Engineer: The surface this minibinder covers lies mainly along the C-terminal helix of human intraflagellar transport protein 27 homolog, where nonpolar side chains sit among positively charged ones.

Target sequence: MVKLAAKCILAGDPAVGKTALAQIFRSDGAHFQKSYTLTTGMDLVVKTVPVPDTGDSVELFIFDSAGKELFSEMLDKLWESPNVLCLVYDVTNEESFNNCSKWLEKARSQAPGISLPGVLVGNKTDLAGRRAVDSAEARAWALGQGLECFETSVKEMENFEAPFHCLAKQFHQLYREKVEVFRALA

Starting binder, 75 residues: QVMEIMRIFREIIRFNEEMGDTELAEAFRMILRRIKRLSGKERMVKRFVRRVYPEFEKFAGLEDQARRLKAILDQ

Predicted structure:
Amino acid sequence: MVKLAAKCILAGDPAVGKTALAQIFRSDGAHFQKSYTLTTGMDLVVKTVPVPDTGDSVELFIFDSAGKELFSEMLDKLWESPNVLCLVYDVTNEESFNNCSKWLEKARSQAPGISLPGVLVGNKTDLAGRRAVDSAEARAWALGQGLECFETSVKEMENFEAPFHCLAKQFHQLYREKVEVFRALA
Amino acid sequence: QVMEIMRIFREIIRFNEEMGDTELAEAFRMILRRIKRLSGKERMVKRFVRRVYPEFEKFAGLEDQARRLKAILDQ
Repeated sequence: MVKLAAKCILAGDPAVGKTALAQIFRSDGAHFQKSYTLTTGMDLVVKTVPVPDTGDSVELFIFDSAGKELFSEMLDKLWESPNVLCLVYDVTNEESFNNCSKWLEKARSQAPGISLPGVLVGNKTDLAGRRAVDSAEARAWALGQGLECFETSVKEMENFEAPFHCLAKQFHQLYREKVEVFRALA
Repeated sequence: QVMEIMRIFREIIRFNEEMGDTELAEAFRMILRRIKRLSGKERMVKRFVRRVYPEFEKFAGLEDQARRLKAILDQ
């Protein structure tokens, strides 16, 4: 029975709702409140996620760039040695989806030579009449990148837990594989 | 050289214990016990470690230990 620690990078363009997503996850759907950005411009959410049927848990340390520029030297330091990735775009904003490839490349550069489990999250599904990103296109792109794909609405409190539970499960699976490899070598 | 190899594995065990990775720490303790049983036969220790260190390269956080072990084995 273990409690694992995982560094989660929360990535995406400004105003896609990634900060709000992390905050509603922290509160388990309690009333949404604005958060303050830390002096460094980073926001941190810490929450323990149980892994079903194992008795184990993953404590997610969710690092939000909070509007940091893609090429910021401070972002490089904050994102070093990541374990999992939560990549967020706005379903009403095609540019935010198109920029996901750049965010993904940046996050993966912080984990060279290893697997970086990740999810793609299309937020703001409550604005369905303004949808600019086709759900099937996003799912196909995510599949091609090896990412699980989710859609959420922070405003409607819909599906906000599933991306993070998926990340915890993926990280736990890598941990189990590592343990089995070294047990077999013993 | 065998003493340095054992020291590296003790460092890995301590790190995983401090992080709460108790199952992984135990797996490395079992590996260290095998190294200790072979310690009078340096060639056998090196052969065994040669099978172990490449798996470090597949997982984050063990790159330094893999490099240090490889350096010892190349002597």

Analyst: The structures and outcomes here are computed by a model, so they are plausible but untested.

Engineer: In the binder's third helix, what comes of glutamate 55 to histidine with phenylalanine 56 to valine? Both original residues touch target Phe182, and Glu55 also meets target Val181 and Leu185.

Analyst: The modelled interaction gets slightly stronger, and this becomes the working design. His55 keeps all three partners, while Val56 hardly reaches Phe182. The contacts don't explain the gain, and neither mutation can be credited alone.

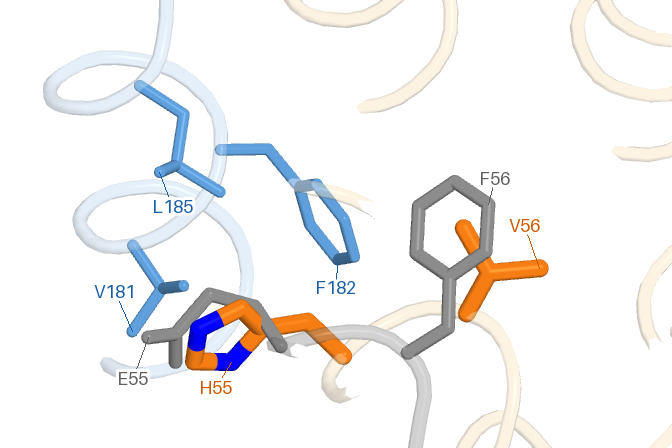
Glutamate 55 to histidine and phenylalanine 56 to valine, with old side chains gray, new ones orange, and target Val181, Phe182 and Leu185 blue. Each close-up shows one of several predicted models, with close polar atoms joined by dashes; some don't hold up in repeat predictions, and the text doesn't count them.

Engineer: What about alanine 27 to valine, in the second helix against target Phe182 and Arg183?

Analyst: Predicted binding holds steady, so alanine stays. Valine meets the same pair, suggesting room for a branched side chain but little use for it.

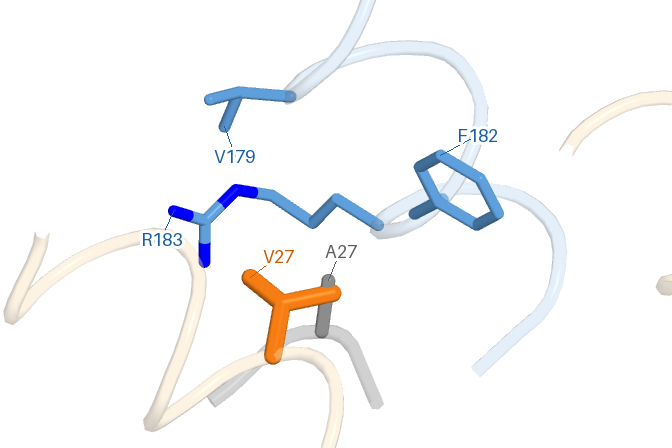
Alanine 27 to valine, beside target Val179, Phe182 and Arg183.

Engineer: And lysine 41 to serine with phenylalanine 48 to tyrosine? The loop lysine has no lasting target contact, while Phe48, in the third helix, rests on target Leu185.

Analyst: This variant ties in silico and is set aside. Tyr48 keeps the packing and adds a hydrogen bond to the Leu185 backbone. Losses elsewhere, including binder Glu23's salt bridge to target Arg183, may offset that.

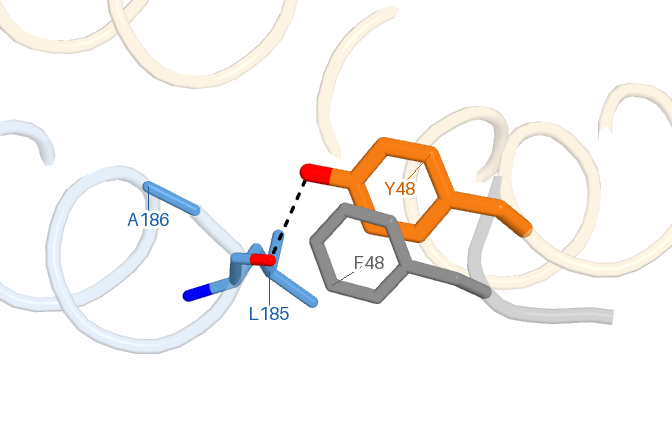
Phenylalanine 48 to tyrosine, with target Leu185 and Ala186.

Engineer: Binder Phe59 sits in a loop against target Lys178 and Phe182. How does phenylalanine 59 to methionine fare?

Analyst: It is predicted to diminish binding, so phenylalanine remains. Methionine reaches both partners, but binder Arg34 loses its bond to target Ala186, and binder Phe48 leaves target Leu185. The cost may lie in those wider shifts.

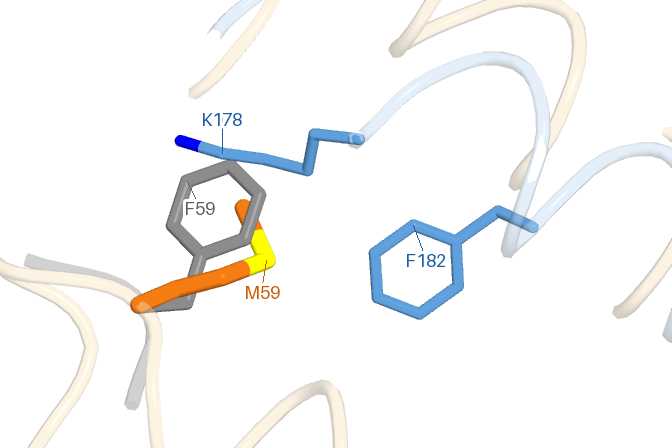
Phenylalanine 59 to methionine, near target Lys178 and Phe182.

Engineer: Take valine 52 to methionine with histidine 55 to leucine. Both third-helix residues touch target Leu185, and the histidine also contacts target Val181 and Phe182.

Analyst: The modelled interaction gets much weaker, and both are dropped. The binder has no reliable placement, so new contacts can't be read. Greasier or longer side chains apparently don't guarantee a fit to a nonpolar patch.

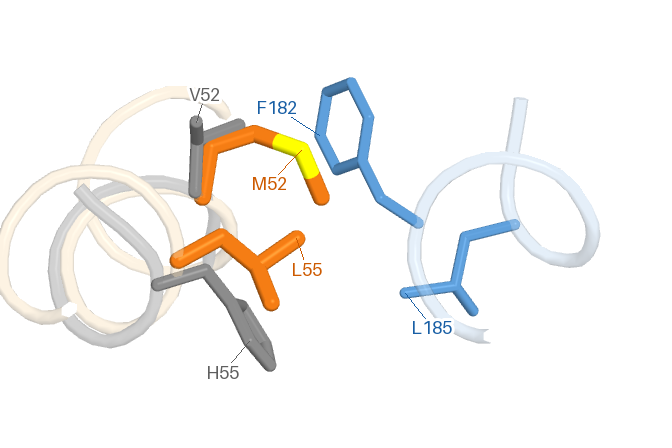
Valine 52 to methionine and histidine 55 to leucine near target Phe182 and Leu185, with the old binder overlaid on the new pose.

Engineer: Further along that helix, binder Lys58 grazes target Ile114. What does lysine 58 to alanine do?

Analyst: It slightly underperforms in silico and isn't kept. Alanine also just brushes Ile114, while binder Asp21 and Leu24 lose their packing on target Tyr175, so the effect may be indirect.

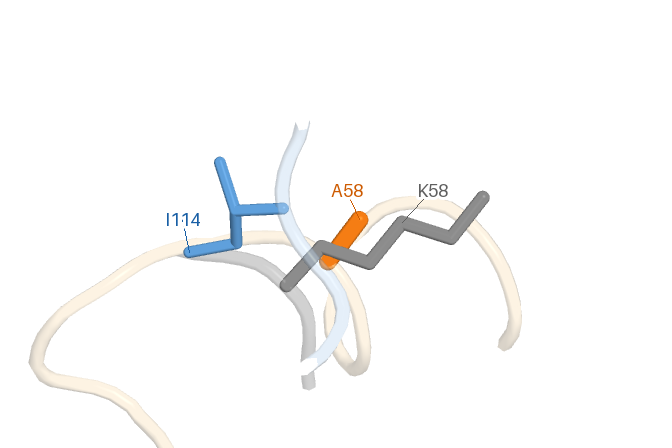
Lysine 58 to alanine, beside target Ile114.

Engineer: How about phenylalanine 48 to isoleucine with arginine 51 to phenylalanine? Phe48 lies against target Leu185, which its helix neighbour Arg51 only skims.

Analyst: Predicted binding falls sharply, so the working design stands. The model can't place this variant with confidence. Moving the ring along the helix may spoil the fit around Leu185, though either mutation could be responsible.

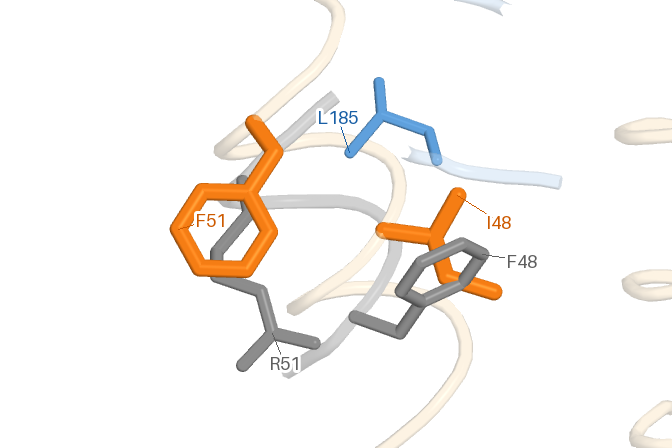
Phenylalanine 48 to isoleucine and arginine 51 to phenylalanine, around target Leu185.

Engineer: From the second helix, binder Arg34 hydrogen-bonds to the backbone of target Leu185 and Ala186. What of arginine 34 to threonine, with lysine 58 to asparagine at the edge of target Ile114?

Analyst: The pair underperforms in silico and is discarded. No dependable pose emerges. Threonine is probably too short to make arginine's bonds, but its effect isn't isolated.

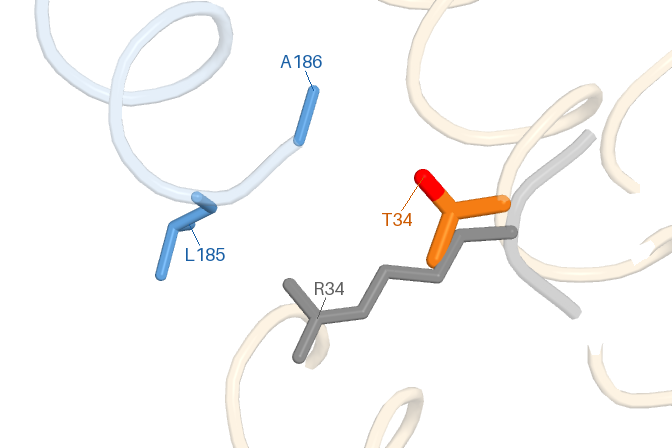
Arginine 34 to threonine, with target Leu185 and Ala186.

Engineer: And threonine 22 to methionine, where the second helix begins and lightly touches target Val2?

Analyst: The modelled interaction is about the same, and threonine stays. Methionine also hardly meets Val2, so its extra length seems to bury little.

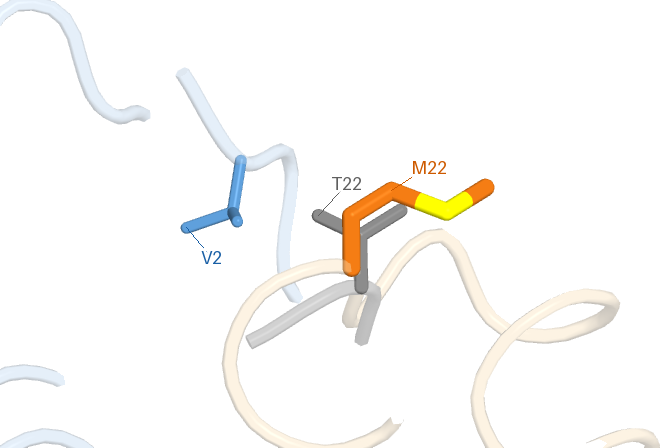
Threonine 22 to methionine, near target Val2.

Engineer: Next door, binder Glu23 forms salt bridges with target Arg176 and Arg183 and leans on target Val179. What follows from glutamate 23 to histidine?

Analyst: Predicted binding barely moves, so glutamate is retained. Histidine gives up the bridges, but touches target Val2, Tyr175 and Val179 and hydrogen-bonds to target Asp56, plausibly an even trade.

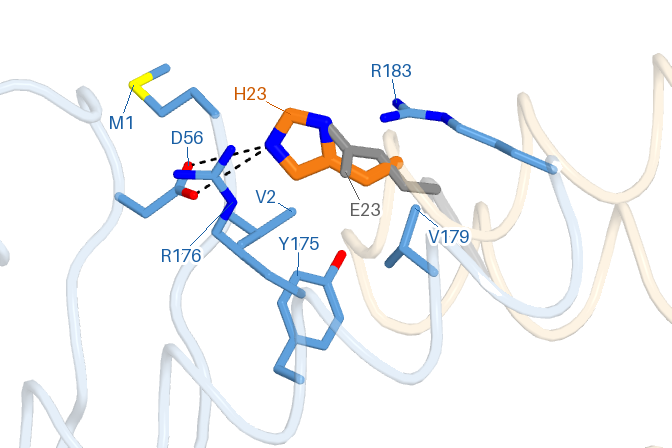
Glutamate 23 to histidine, among target Met1, Val2, Asp56, Tyr175, Arg176, Val179 and Arg183.

Engineer: Consider arginine 34 to glutamate with histidine 55 to valine. The arginine bonds to the target's terminal backbone, and the histidine covers target Val181, Phe182 and Leu185.

Analyst: Together they are predicted to diminish binding greatly, and neither is kept. The pose is uncertain. Glutamate can't donate arginine's hydrogen bonds, and valine is short and less suited to a helix, so either might contribute.

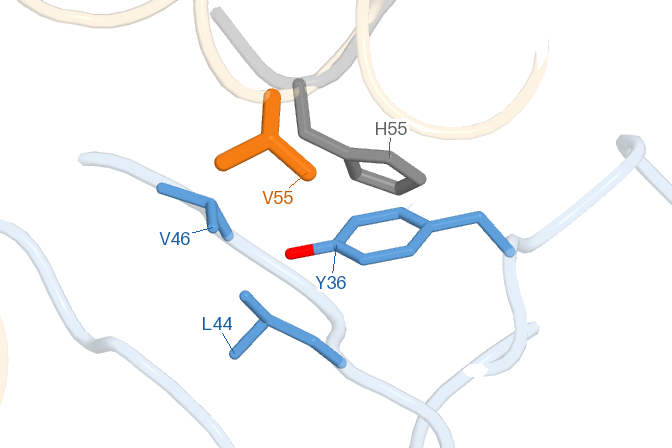
Histidine 55 to valine, with target Tyr36, Leu44 and Val46 and the old binder overlaid on the new pose.

Engineer: What about glutamine 1 to serine with phenylalanine 48 to tyrosine? The binder's first residue has no stable target partner, and Phe48 touches target Leu185.

Analyst: This variant outperforms the working design in silico and replaces it. Ser1 stays free, while Tyr48 packs against Leu185 and hydrogen-bonds to its backbone. A hydroxyl plausibly suits the exposed carbonyls at a helix end. Still, the same tyrosine gives no gain alongside lysine 41 to serine, so the credit stays with the pair.

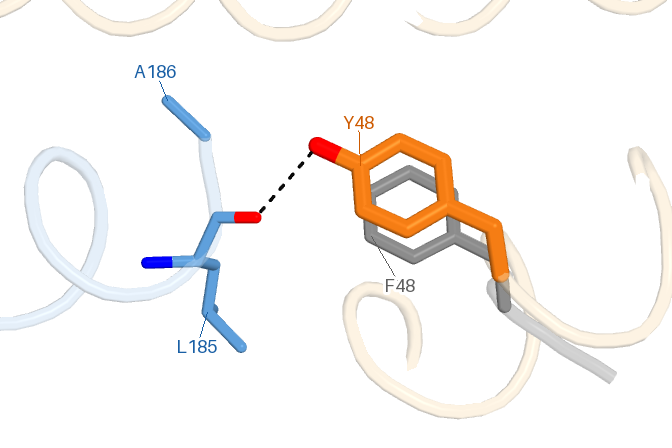
Phenylalanine 48 to tyrosine, beside target Leu185 and Ala186.

Engineer: Now serine 1 to glycine at that free end, with phenylalanine 28 to methionine, in the second helix against target Phe182?

Analyst: It's a draw in silico, and neither carries forward. Gly1 stays free and Met28 still meets Phe182. Binder Met19 gains contact with target Ala5 while binder Glu23 loses its salt bridges, changes that may cancel.

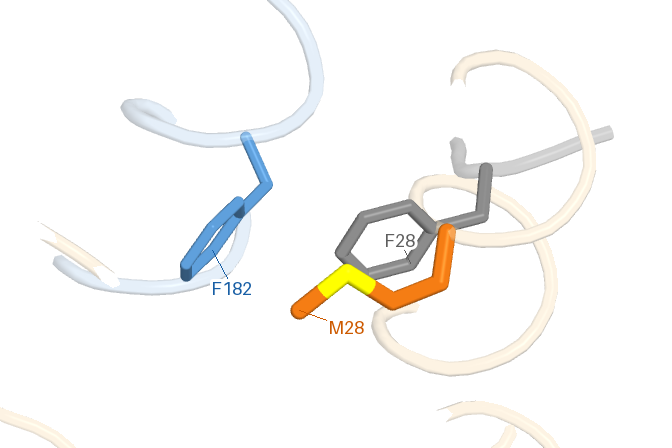
Phenylalanine 28 to methionine, with target Phe182.

Engineer: Binder Asp21, in the loop after the first helix, rests on target Tyr175. What happens with aspartate 21 to tyrosine?

Analyst: The modelled interaction gets much stronger, making this the working design. Tyr21 nestles against target Leu4, Phe171 and Tyr175 and hydrogen-bonds to the backbone of target Ala5. Binder Met19 also packs against Ala5 and pairs with its backbone. The ring likely fills a nonpolar pocket between the target's first strand and last helix that suits a short, charged side chain poorly.

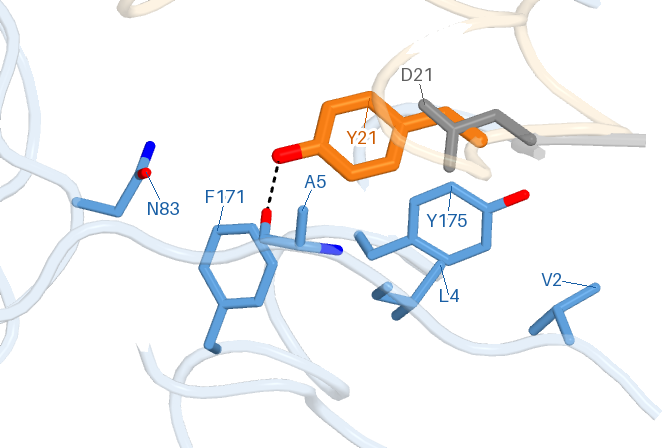
Aspartate 21 to tyrosine, among target Val2, Leu4, Ala5, Asn83, Phe171 and Tyr175.

Engineer: And glycine 61 to serine, in a loop that skims target Ser81?

Analyst: No real change in binding is predicted, so glycine remains. The new serine scarcely reaches Ser81 either, probably leaving its hydroxyl to the solvent.

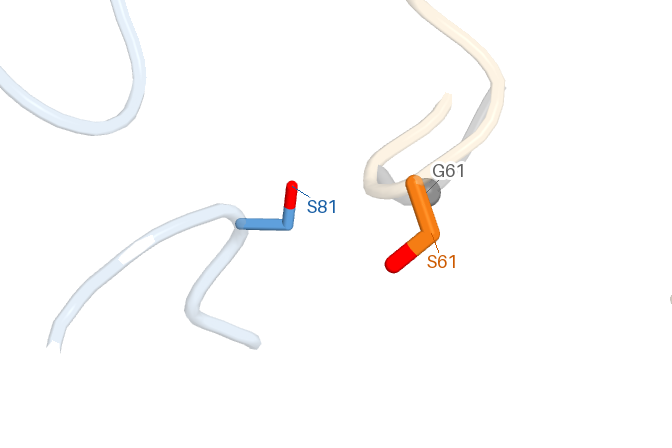
Glycine 61 to serine, near target Ser81.

Engineer: How do isoleucine 31 to phenylalanine and alanine 60 to asparagine fare? Ile31, in the second helix, contacts target Phe182, Leu185 and Ala186, and the loop alanine touches target Ile114.

Analyst: They match the working design in silico and aren't adopted. Both keep their partners, and Asn60 adds contact with target Ser81 and a hydrogen bond to target Pro82's backbone. Binder Tyr48 loses its hydrogen bond, perhaps balancing the gain.

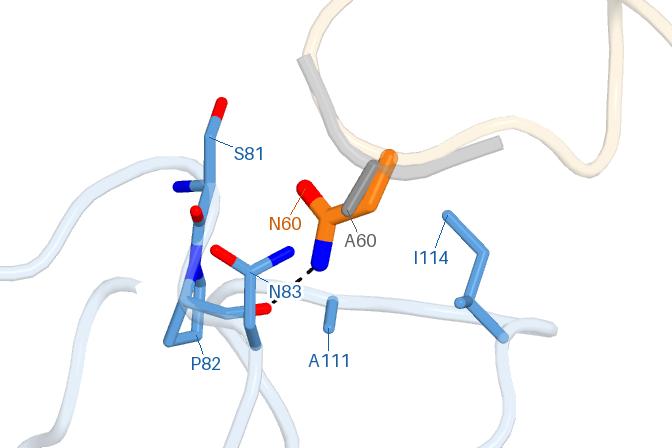
Alanine 60 to asparagine, with target Ser81, Pro82, Asn83, Ala111 and Ile114.

Engineer: What of glutamate 57 to leucine with phenylalanine 59 to aspartate? The third-helix glutamate brushes target Ile114, and the phenylalanine lies on target Lys178 and Phe182.

Analyst: Predicted binding stays level, so both originals remain. Leu57 is still peripheral. Asp59 leaves Phe182 but forms a salt bridge with Lys178, so charge pairing may replace the lost packing.

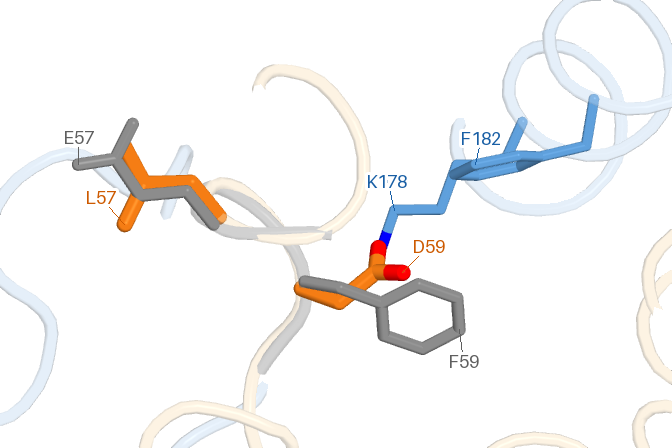
Glutamate 57 to leucine and phenylalanine 59 to aspartate, with target Lys178 and Phe182.

Engineer: And glutamate 23 to aspartate with valine 56 to methionine? Glu23 now engages target Tyr175, Arg176 and Val179, while Val56 rests on target Phe182.

Analyst: The modelled interaction is essentially unchanged, and the working design stays. Asp23 keeps those partners and adds a salt bridge to target Arg183, while Met56 holds Phe182. Lost packing at binder Ile31 and Phe59 may offset the extra bridge.

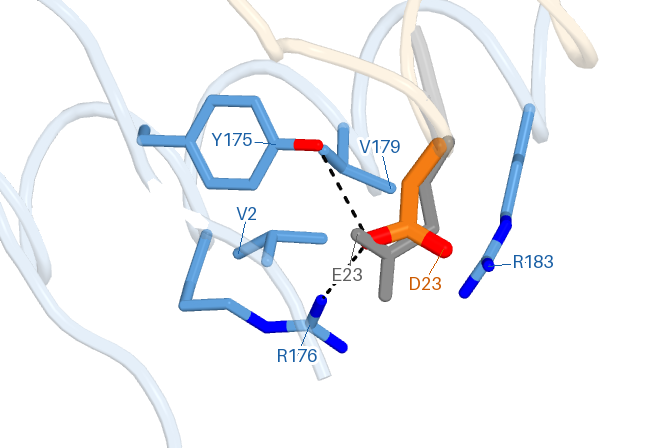
Glutamate 23 to aspartate, among target Val2, Tyr175, Arg176, Val179 and Arg183.

Engineer: From those same contacts, what about glutamate 23 to lysine, with histidine 55 to tryptophan over target Val181, Phe182 and Leu185?

Analyst: The variant comes out even in silico and isn't kept. Lys23 retains target Tyr175 and Val179 but sits near the like charge of target Arg176, while Trp55 covers histidine's patch. Either charge matters little here or the tryptophan compensates.

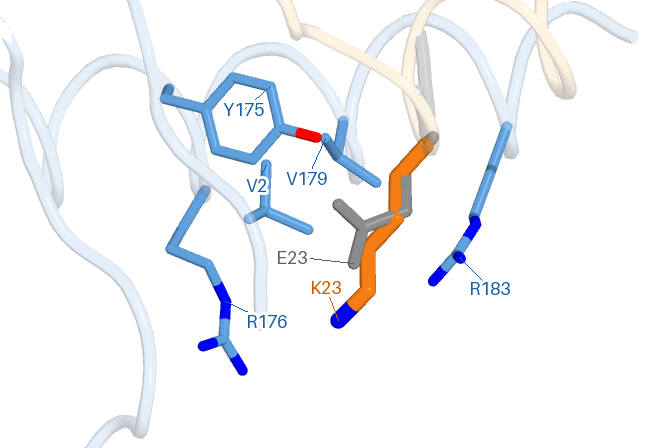
Glutamate 23 to lysine, among target Val2, Tyr175, Arg176, Val179 and Arg183.

Engineer: Which design ranks highest overall?

Analyst: The one combining glutamine 1 to serine, aspartate 21 to tyrosine, phenylalanine 48 to tyrosine, glutamate 55 to histidine and phenylalanine 56 to valine. It far outperforms the start in silico, with a confidently predicted interface.

Its sequence: SVMEIMRIFREIIRFNEEMGYTELAEAFRMILRRIKRLSGKERMVKRYVRRVYPHVEKFAGLEDQARRLKAILDQ

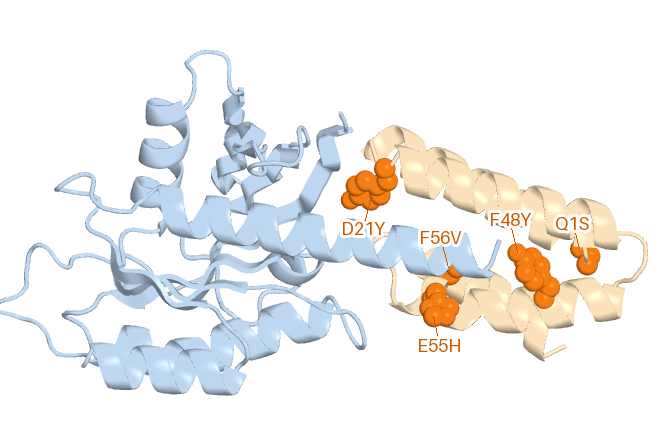
The final complex, with the target pale blue, the binder pale orange and side chains that differ from the start as orange spheres.

Engineer: So what does this target want from a binder?

Analyst: The predictions most clearly favor tyrosine at binder position 21, its ring against target Leu4, Phe171 and Tyr175, with a hydrogen bond to the neighbouring strand. They also favor nonpolar cover for the target's last helix, around Phe182 and Leu185, supplied here by binder Leu24, Ala27, Phe28, Ile31 and Val56.

Rings appear preferred at binder positions 48 and 55: tyrosine or phenylalanine at the first, histidine or tryptophan at the second. Branched aliphatic residues at those two sites, or replacing binder Arg34, look best avoided, though that evidence comes from paired mutations. At binder position 59, phenylalanine beats methionine, and aspartate is tolerated in one pairing. Binder position 23 accepts varied charges, and larger side chains at the peripheral positions 22 and 61 bring no predicted benefit.